# Minibinder variants against an MmcQ/YjbR family protein

A leucine just beyond a pair of glycines stands out at the site considered here, a largely helical, acidic surface of an MmcQ/YjbR family DNA-binding protein. The binder is a helical minibinder of 71 residues. Both the structures and the effect of each change come from computer prediction, not from measurement.

Target sequence: MTVTSEQARQSALALPEAVEQDHHGRPSFRVAGKIFATLWDEHHLNVMLDEGGILTAIQSEPDVCAEVWWGKRLAAVRVDLRRADPEMLAGLLTEAWELRAPKRLLRS

Starting binder: NRFEKLEPLGLNLEELERLIRRARQIIAYAERKMAENAGDGEAYEEYRQKRQTAREILKLAQKLYREKAAQ

A model of the two together, with the target as the first chain:
């Protein structure tokens, strides 16, 4: 099953208080002003997890997920939407959102 | 092999708790997919391998958690 870029957008925007903003000519998805994902191109979404989350995603889904480096910093996991499962992608987006969301939005 | 990359990160207890939670979620997801694909041996085996990978991550993360919590 595949995920379209529009489905990826909707999945990101379904998270509480998520907003879309332009980021250097690409859509970005933010909560509390902080980016948790960017739509890199029609087929790729960058999801801003912590290092453990990035490596876990890559180890669990090596055919779908790849590392994104900004200089020497491991910055994100890049998800190939053509090969992604919608439920798996929603889980990654939720985790990236949770790392940045105000505490009042986090479930107990 | 690739699980060795998690240990050098020096993860703190909060990070290890998140990793444990994520690994359990992946296991649950894979088990649902195995049940859904019981009649498709190739798909079933694919998800069984994903479950195994997540179980190894869980085991390592739990070990690291116990070691760090004992410090």
């Amino acid at each position: 099953m595949t995920v379209t870029s529009e489905q990826a957008r909707q999945s990101a925007l379904a998270l509480p208080e998520a907003v879309e903003q332009d980021h250097h000519g690409r859509p970005s998805f933010r909560v509390a002003g902080k980016i948790f994902a960017t739509l890199w191109d029609e087929h790729h979404l960058n999801v801003m997890l912590d290092e453990g989350g990035i490596l876990t995603a890559i180890q669990s889904e090596p055919d779908v997920c790849a590392e994104v480096w900004w200089g020497k910093r491991l910055a994100a996991v890049r998800v190939d939407l053509r090969r992604a499962d919608p439920e798996m992608l929603a889980g990654l987006l939720t985790e990236a959102w949770e790392l940045r969301a105000p505490k009042r939005l986090l479930r107990s | 092999n690739r699980f060795e990359k998690l240990e050098p990160l020096g993860l703190n207890l909060e990070e290890l708790e998140r990793l444990i939670r994520r690994a359990r979620q992946i296991i649950a997801y894979a088990e649902r997919k195995m049940a859904e694909n019981a009649g498709d041996g190739e798909a079933y085996e694919e998800y069984r391998q994903k479950r195994q990978t997540a179980r190894e991550i869980l085991k390592l993360a739990q070990k690291l958690y116990r070691e760090k919590a004992a410090q």

Each variant is made from the best design so far and compared with it. The starting design cannot be placed reliably on the target, so its contacts are unknown.

1. L19F puts an aromatic ring in place of a leucine on binder helix 2, whose partners on the target are not yet defined. The change is disfavored by the calculation. The variant has no dependable placement either, so contacts cannot explain the result.

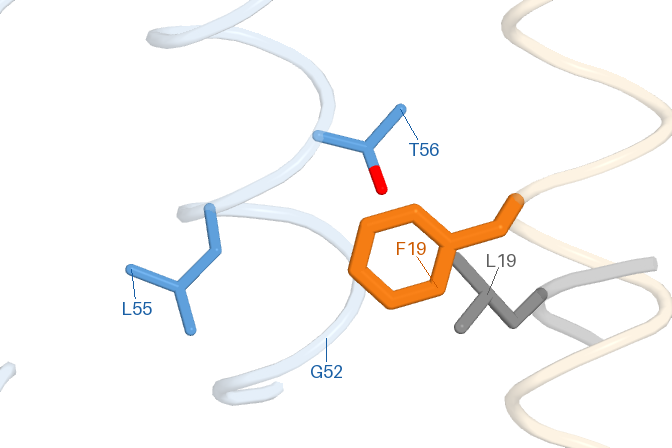
L19F near target G52, L55 and T56, with the old side chain in gray, the new one in orange and target residues in blue. The close-ups each come from a single predicted structure, whose polar contacts are dashed; the discussion ignores those that don't recur across predictions.

2. T53N exchanges a threonine on binder helix 3, with no known contacts, for another small polar residue. Predicted binding is weaker. The binding position remains uncertain; asparagine's poor fit to helices is one possible cause.

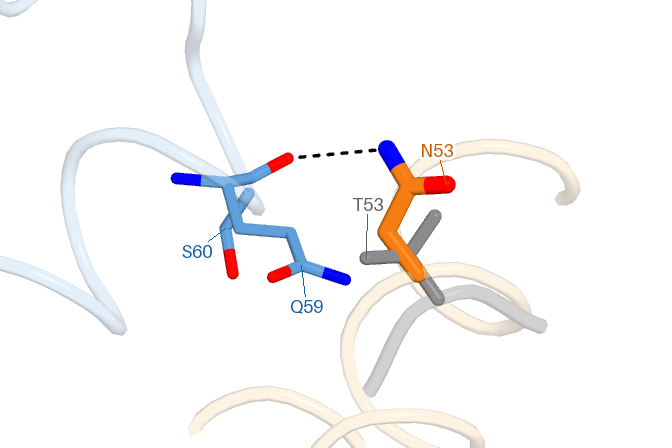
T53N, with target Q59 and S60.

3. T53F replaces the same threonine with a large hydrophobic residue. The variant ranks about level with the starting design, and T53 stays. Added nonpolar surface here does not settle the binder onto the target.

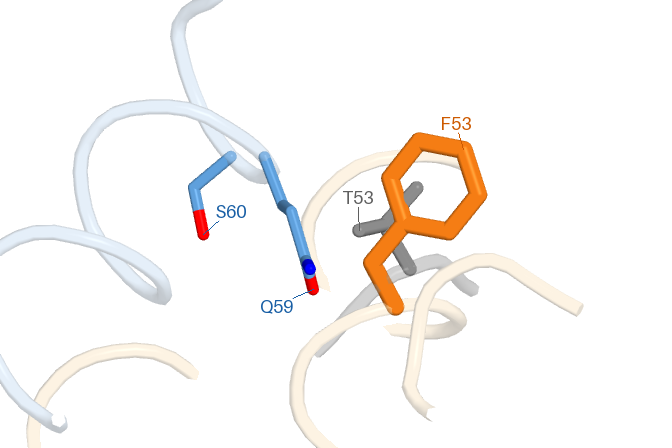
T53F beside target Q59 and S60.

4. I57E introduces a negative charge on binder helix 3, at an isoleucine whose contacts are undefined. This is computed to be unfavorable. No reliable complex emerges, so repulsion from the acidic target surface is only a guess at the reason.

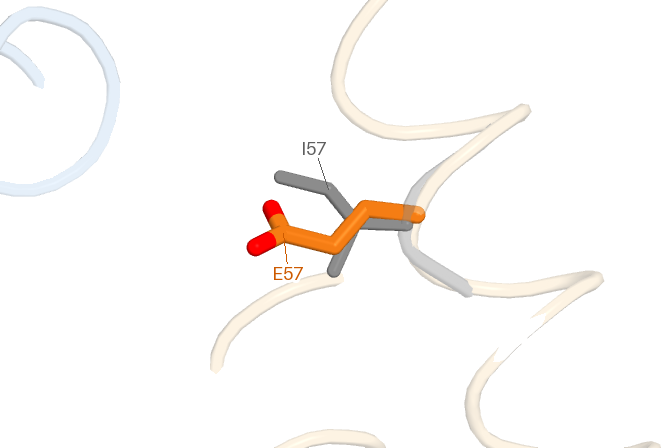
I57E, with the old binder laid onto the new pose and no target residue close enough to draw.

5. I57R gives that isoleucine's place to a long, positively charged side chain. Predicted binding is essentially unchanged, and the change is not kept. R57 hydrogen-bonds to the backbone of target Q59 and S60, but these bonds bring no evident net gain.

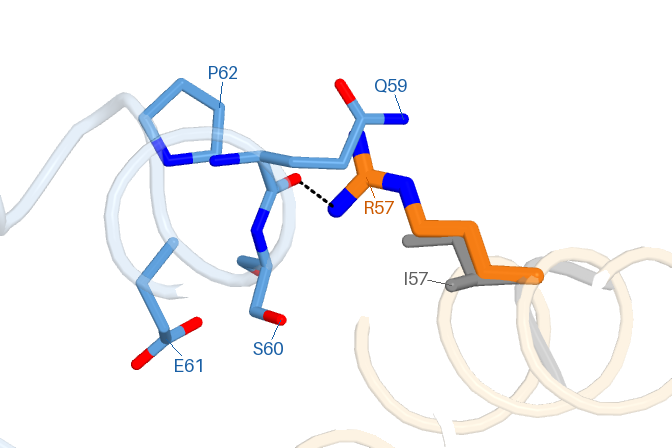
I57R with target Q59, S60, E61 and P62, the old binder laid onto the new pose.

6. F3L swaps a phenylalanine on binder helix 1, also without assignable contacts, for leucine. The change is predicted to strengthen binding and is carried forward. The binder now takes up a defined position, with L3 against target Q59. A smaller aliphatic side chain may let helix 1 sit against the target more easily than a ring does.

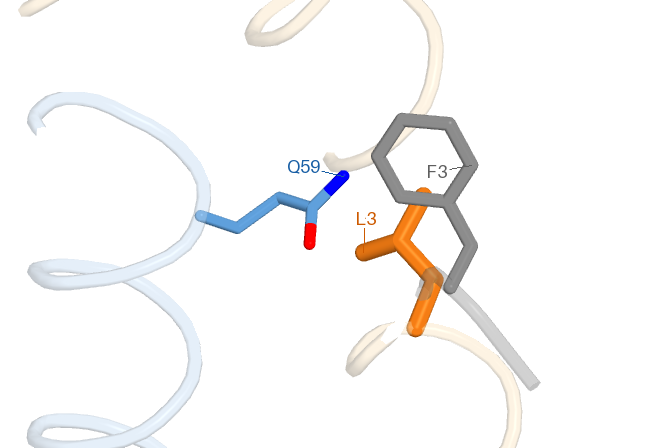
F3L next to target Q59.

7. L6Q puts a polar amide on binder helix 1, where leucine packs against target L55. The variant ranks far lower than the best design so far. It can no longer be placed with confidence, which suggests that hydrophobic contact with L55 helps to anchor the binder.

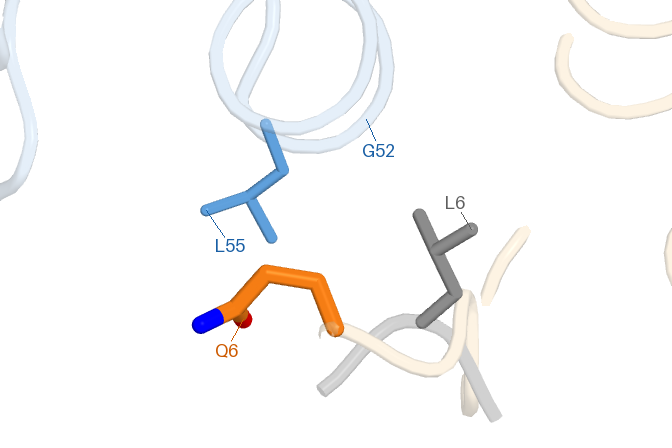
L6Q with target G52 and L55, the variant laid onto the earlier design's pose.

8. R18W replaces an arginine on binder helix 2 that forms a salt bridge with target D50 and lies against L99. The calculation strongly disfavors it, and the arrangement of the complex becomes uncertain. Tryptophan could in principle cover a leucine, but it cannot supply a countercharge for D50, and its bulk may be hard to accommodate.

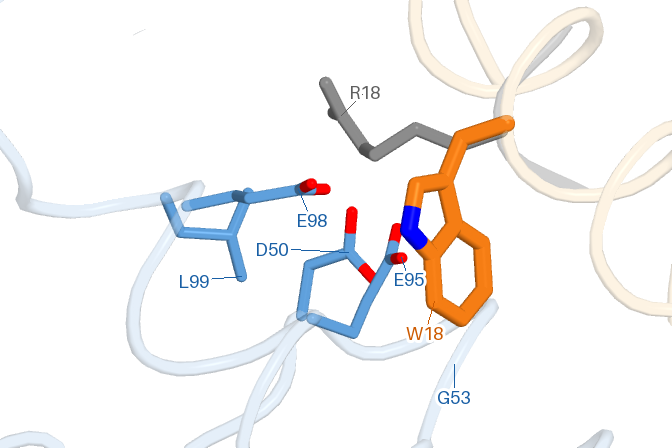
R18W laid onto the earlier design's pose, with target D50, G53, E95, E98 and L99.

9. L3Y changes the binder leucine resting on target Q59 to tyrosine. This is predicted to weaken binding. As with the original phenylalanine, the binder lacks a well-defined position, so an aromatic ring seems to suit this spot less well than leucine.

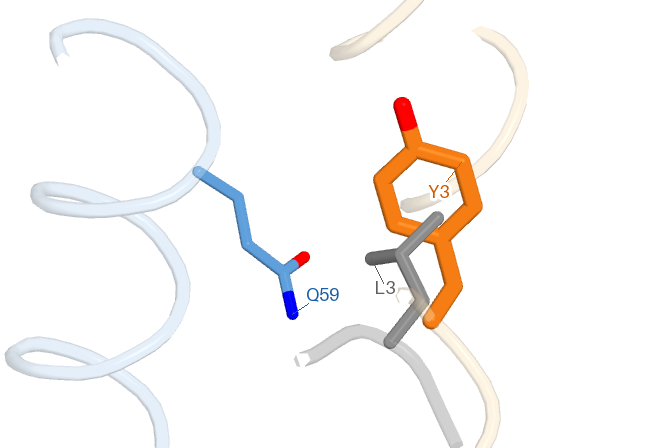
L3Y, shown with target Q59.

10. I57V removes one carbon from the binder isoleucine that touches target T56 and Q59. The variant ranks lower. Its placement is too uncertain to give contacts, though valine may simply be too short to reach the target well.

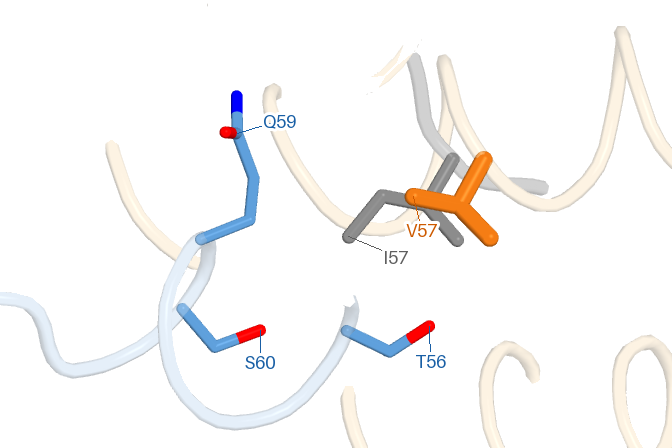
I57V near target T56, Q59 and S60.

11. L6Y substitutes tyrosine for the binder leucine that meets target L55. Predicted binding is much stronger, and this variant, carrying F3L and L6Y, becomes the best design so far. Y6 keeps the L55 contact and hydrogen-bonds to both the side chain and the backbone of target T56. Elsewhere, binder L9 reaches L55, while binder I26 packs against target S60 and binder K50 bonds to its backbone. Binder R2 leaves target L55 and I58, and binder E15 is no longer near the like charge of target D50. Tyrosine probably helps by combining nonpolar packing with a polar tip, although the wider adjustments may contribute.

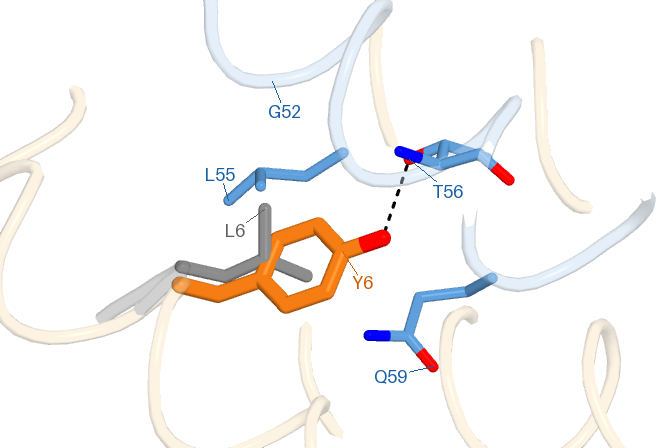
L6Y among target G52, L55, T56 and Q59.

12. I57V is now made in the design containing Y6, where the binder isoleucine lies against target T56. The change is again computed to be unfavorable. V57 only grazes T56, and binder L3 loses contact with target Q59. The same outcome in both backgrounds supports the idea that this position needs more reach than valine has.

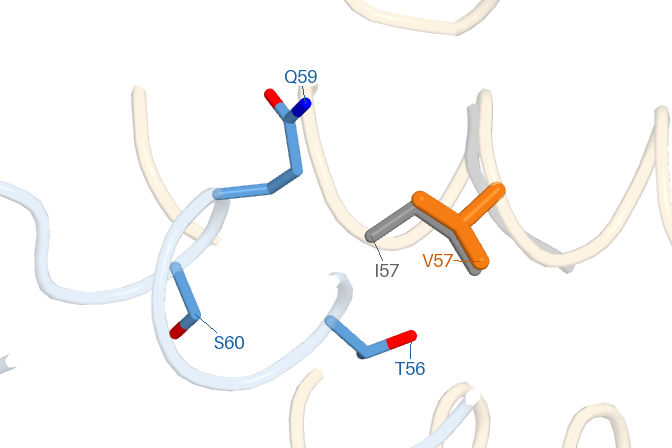
I57V, with target T56, Q59 and S60 alongside.

13. R22H alters an arginine on binder helix 2 that packs against target T56 and E95 and forms a salt bridge with E95. Predicted binding is much weaker. H22 touches target G53 and T56 but loses E95 altogether, probably because histidine is shorter and mostly uncharged.

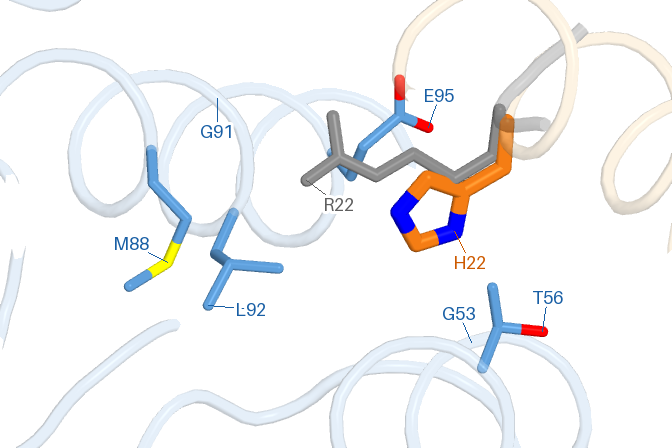
R22H and nearby target residues, including G53, T56 and E95.

14. R22L puts leucine in place of the same arginine, the partner of target T56 and E95. The calculation disfavors it, though less heavily than histidine. L22 packs against target G53, T56 and E95 without a salt bridge. Binder L19 gains contact with T56 and binder Q25 hydrogen-bonds to E95, while binder L3 parts from target Q59. The packing and the new hydrogen bond may partly offset the missing charge pair.

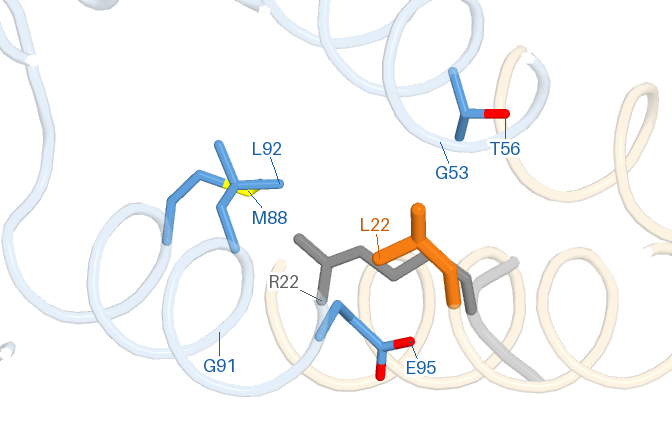
R22L facing target G53, T56, M88, G91, L92 and E95.

15. Y47N replaces a tyrosine on binder helix 3 that has no persistent contact with the target. The ranking hardly moves, and Y47 is retained. N47 does not engage the target either. The hydrogen bond from binder K50 to the backbone of target S60 disappears, suggesting that it contributes little.

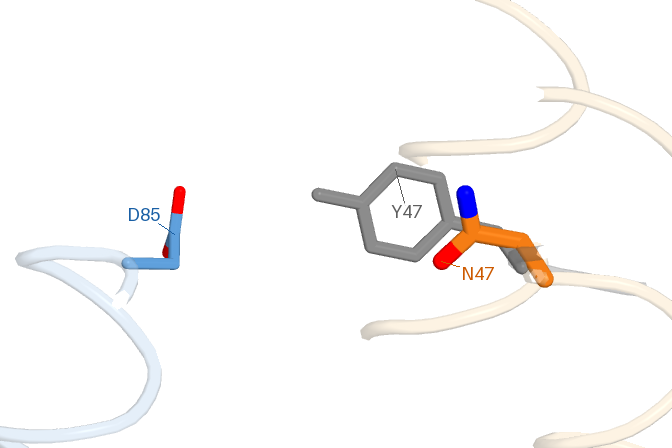
Y47N, with target D85.

16. L19V shortens a leucine on binder helix 2 that only brushes target G52 and T56. The change is computed to be roughly neutral and is not carried forward. Binder V19 and L11 now both pack against G52. However, binder E15 comes near the like-charged target D50, binder R2 loses its backbone hydrogen bond to target Q59, and binder I26 and K50 lose their contacts with target S60. The gains and losses may cancel.

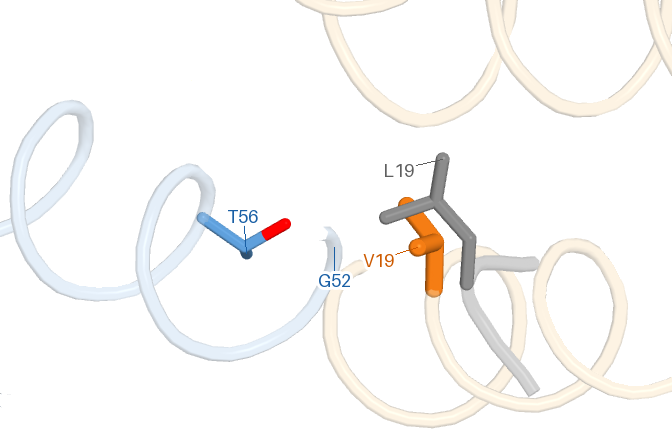
L19V beside target G52 and T56.

17. R22K substitutes lysine, also positively charged, for the binder arginine that lies against target T56 and pairs with E95. The change is predicted to weaken binding greatly. No trustworthy placement remains. Charge alone therefore seems insufficient: taken with histidine and leucine, the result points to a need for arginine's reach and its flat, hydrogen-bonding guanidinium group.

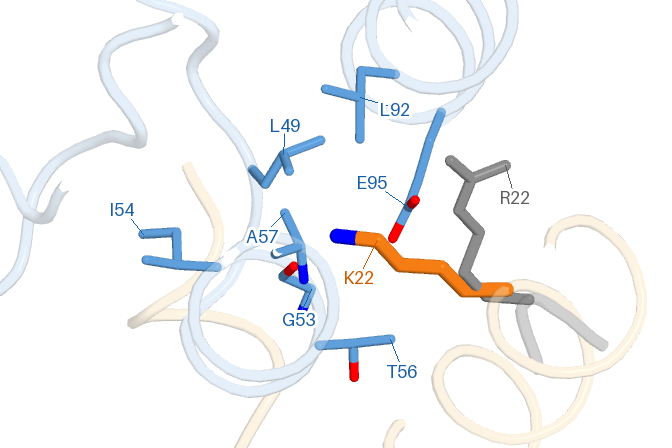
R22K laid onto the earlier design's pose, with target residues including G53, T56, L92 and E95.

18. A61L enlarges an alanine on binder helix 3 that makes no consistent target contact. The change is favored by the calculation and joins the best design so far. L61 has no lasting contact either, and the differences appear elsewhere. Binder Y6 trades its bond to the backbone of target T56 for one to Q59, and binder R18 adds a salt bridge with target E95. Meanwhile, binder E15 approaches target D50, and Q59 loses its packing with binder L3 and its backbone hydrogen bond with binder R2. The effect is presumably indirect, perhaps through packing between the binder's helices, but the contacts do not establish this.

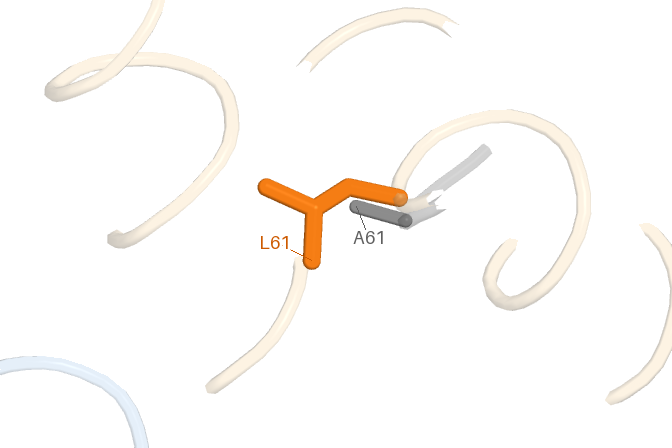
A61L, with no target residue close enough to draw.

19. Y6I replaces the binder tyrosine that packs against target L55 and hydrogen-bonds to T56 and Q59. The variant ranks lower, so Y6 stays. I6 still touches L55, but its side chain cannot form hydrogen bonds, which is the likely cost. Binder K5 also leaves L55, while binder R2 shifts onto target L55 and I58 and exchanges its earlier contacts with Q59 for a backbone hydrogen bond.

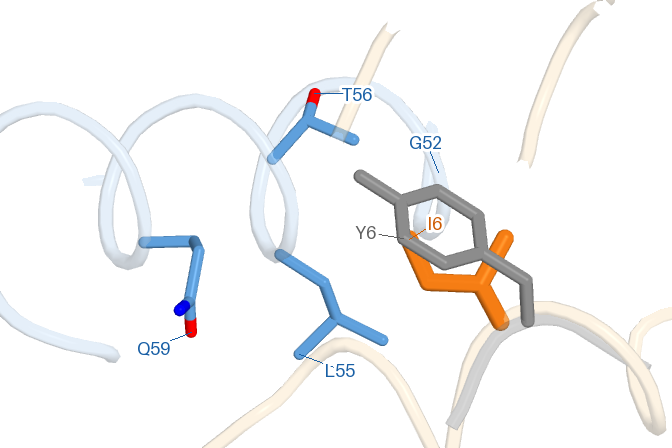
Y6I among target G52, L55, T56 and Q59.

The best design overall is variant 18, which combines F3L, L6Y and A61L. It ranks far higher than the starting design, and its interface is predicted with confidence.

Final binder: NRLEKYEPLGLNLEELERLIRRARQIIAYAERKMAENAGDGEAYEEYRQKRQTAREILKLLQKLYREKAAQ

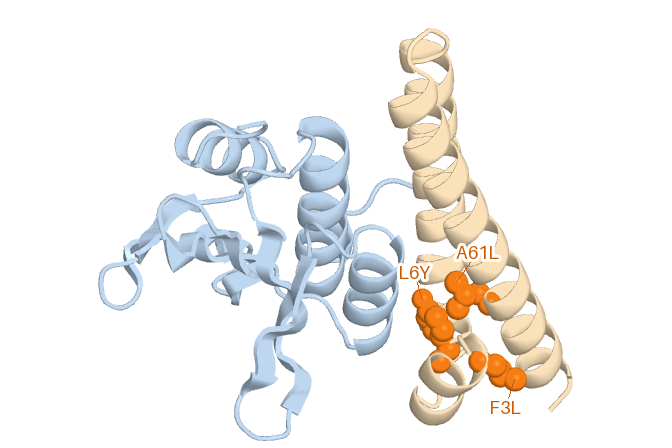
The whole final complex, with the target in pale blue, the binder in pale orange and side chains that differ from the start as orange spheres.

The predictions favor a binder that covers target L55 while hydrogen-bonding to neighboring T56 and Q59. Tyrosine at binder position 6 does both; leucine and isoleucine supply only the packing, and glutamine is strongly disfavored. Binder R2, K5, L9, L19, I26 and I57 line the same target helix, from E51 to S60. At position 57, isoleucine is preferred to valine or glutamate, and arginine matches it in the starting design. At position 19, valine is tolerated, whereas phenylalanine is disfavored in the starting design.

Around this patch, the predictions favor positive side chains facing the target's acids. Binder R18 pairs with target D50 and E95, and binder R22 with E95. Every replacement tried at these arginines is predicted to weaken binding, including lysine at 22. Binder R32, K33 and K50 pair with target E87, D85 and E61 respectively, and binder Y29 rests on target D85, E87 and M88, although no variant tests these positions. Binder E15, still close to the like charge of target D50, is also untested.

Leucine is favored at binder positions 3 and 61, though neither steadily touches the target in the final model, while the changes tried at 47 and 53 offer no gain. On these predictions, a design should keep Y6, R18 and R22, and avoid an aromatic ring at 3, the loss of nonpolar surface at 6, and a shorter or acidic side chain at 57.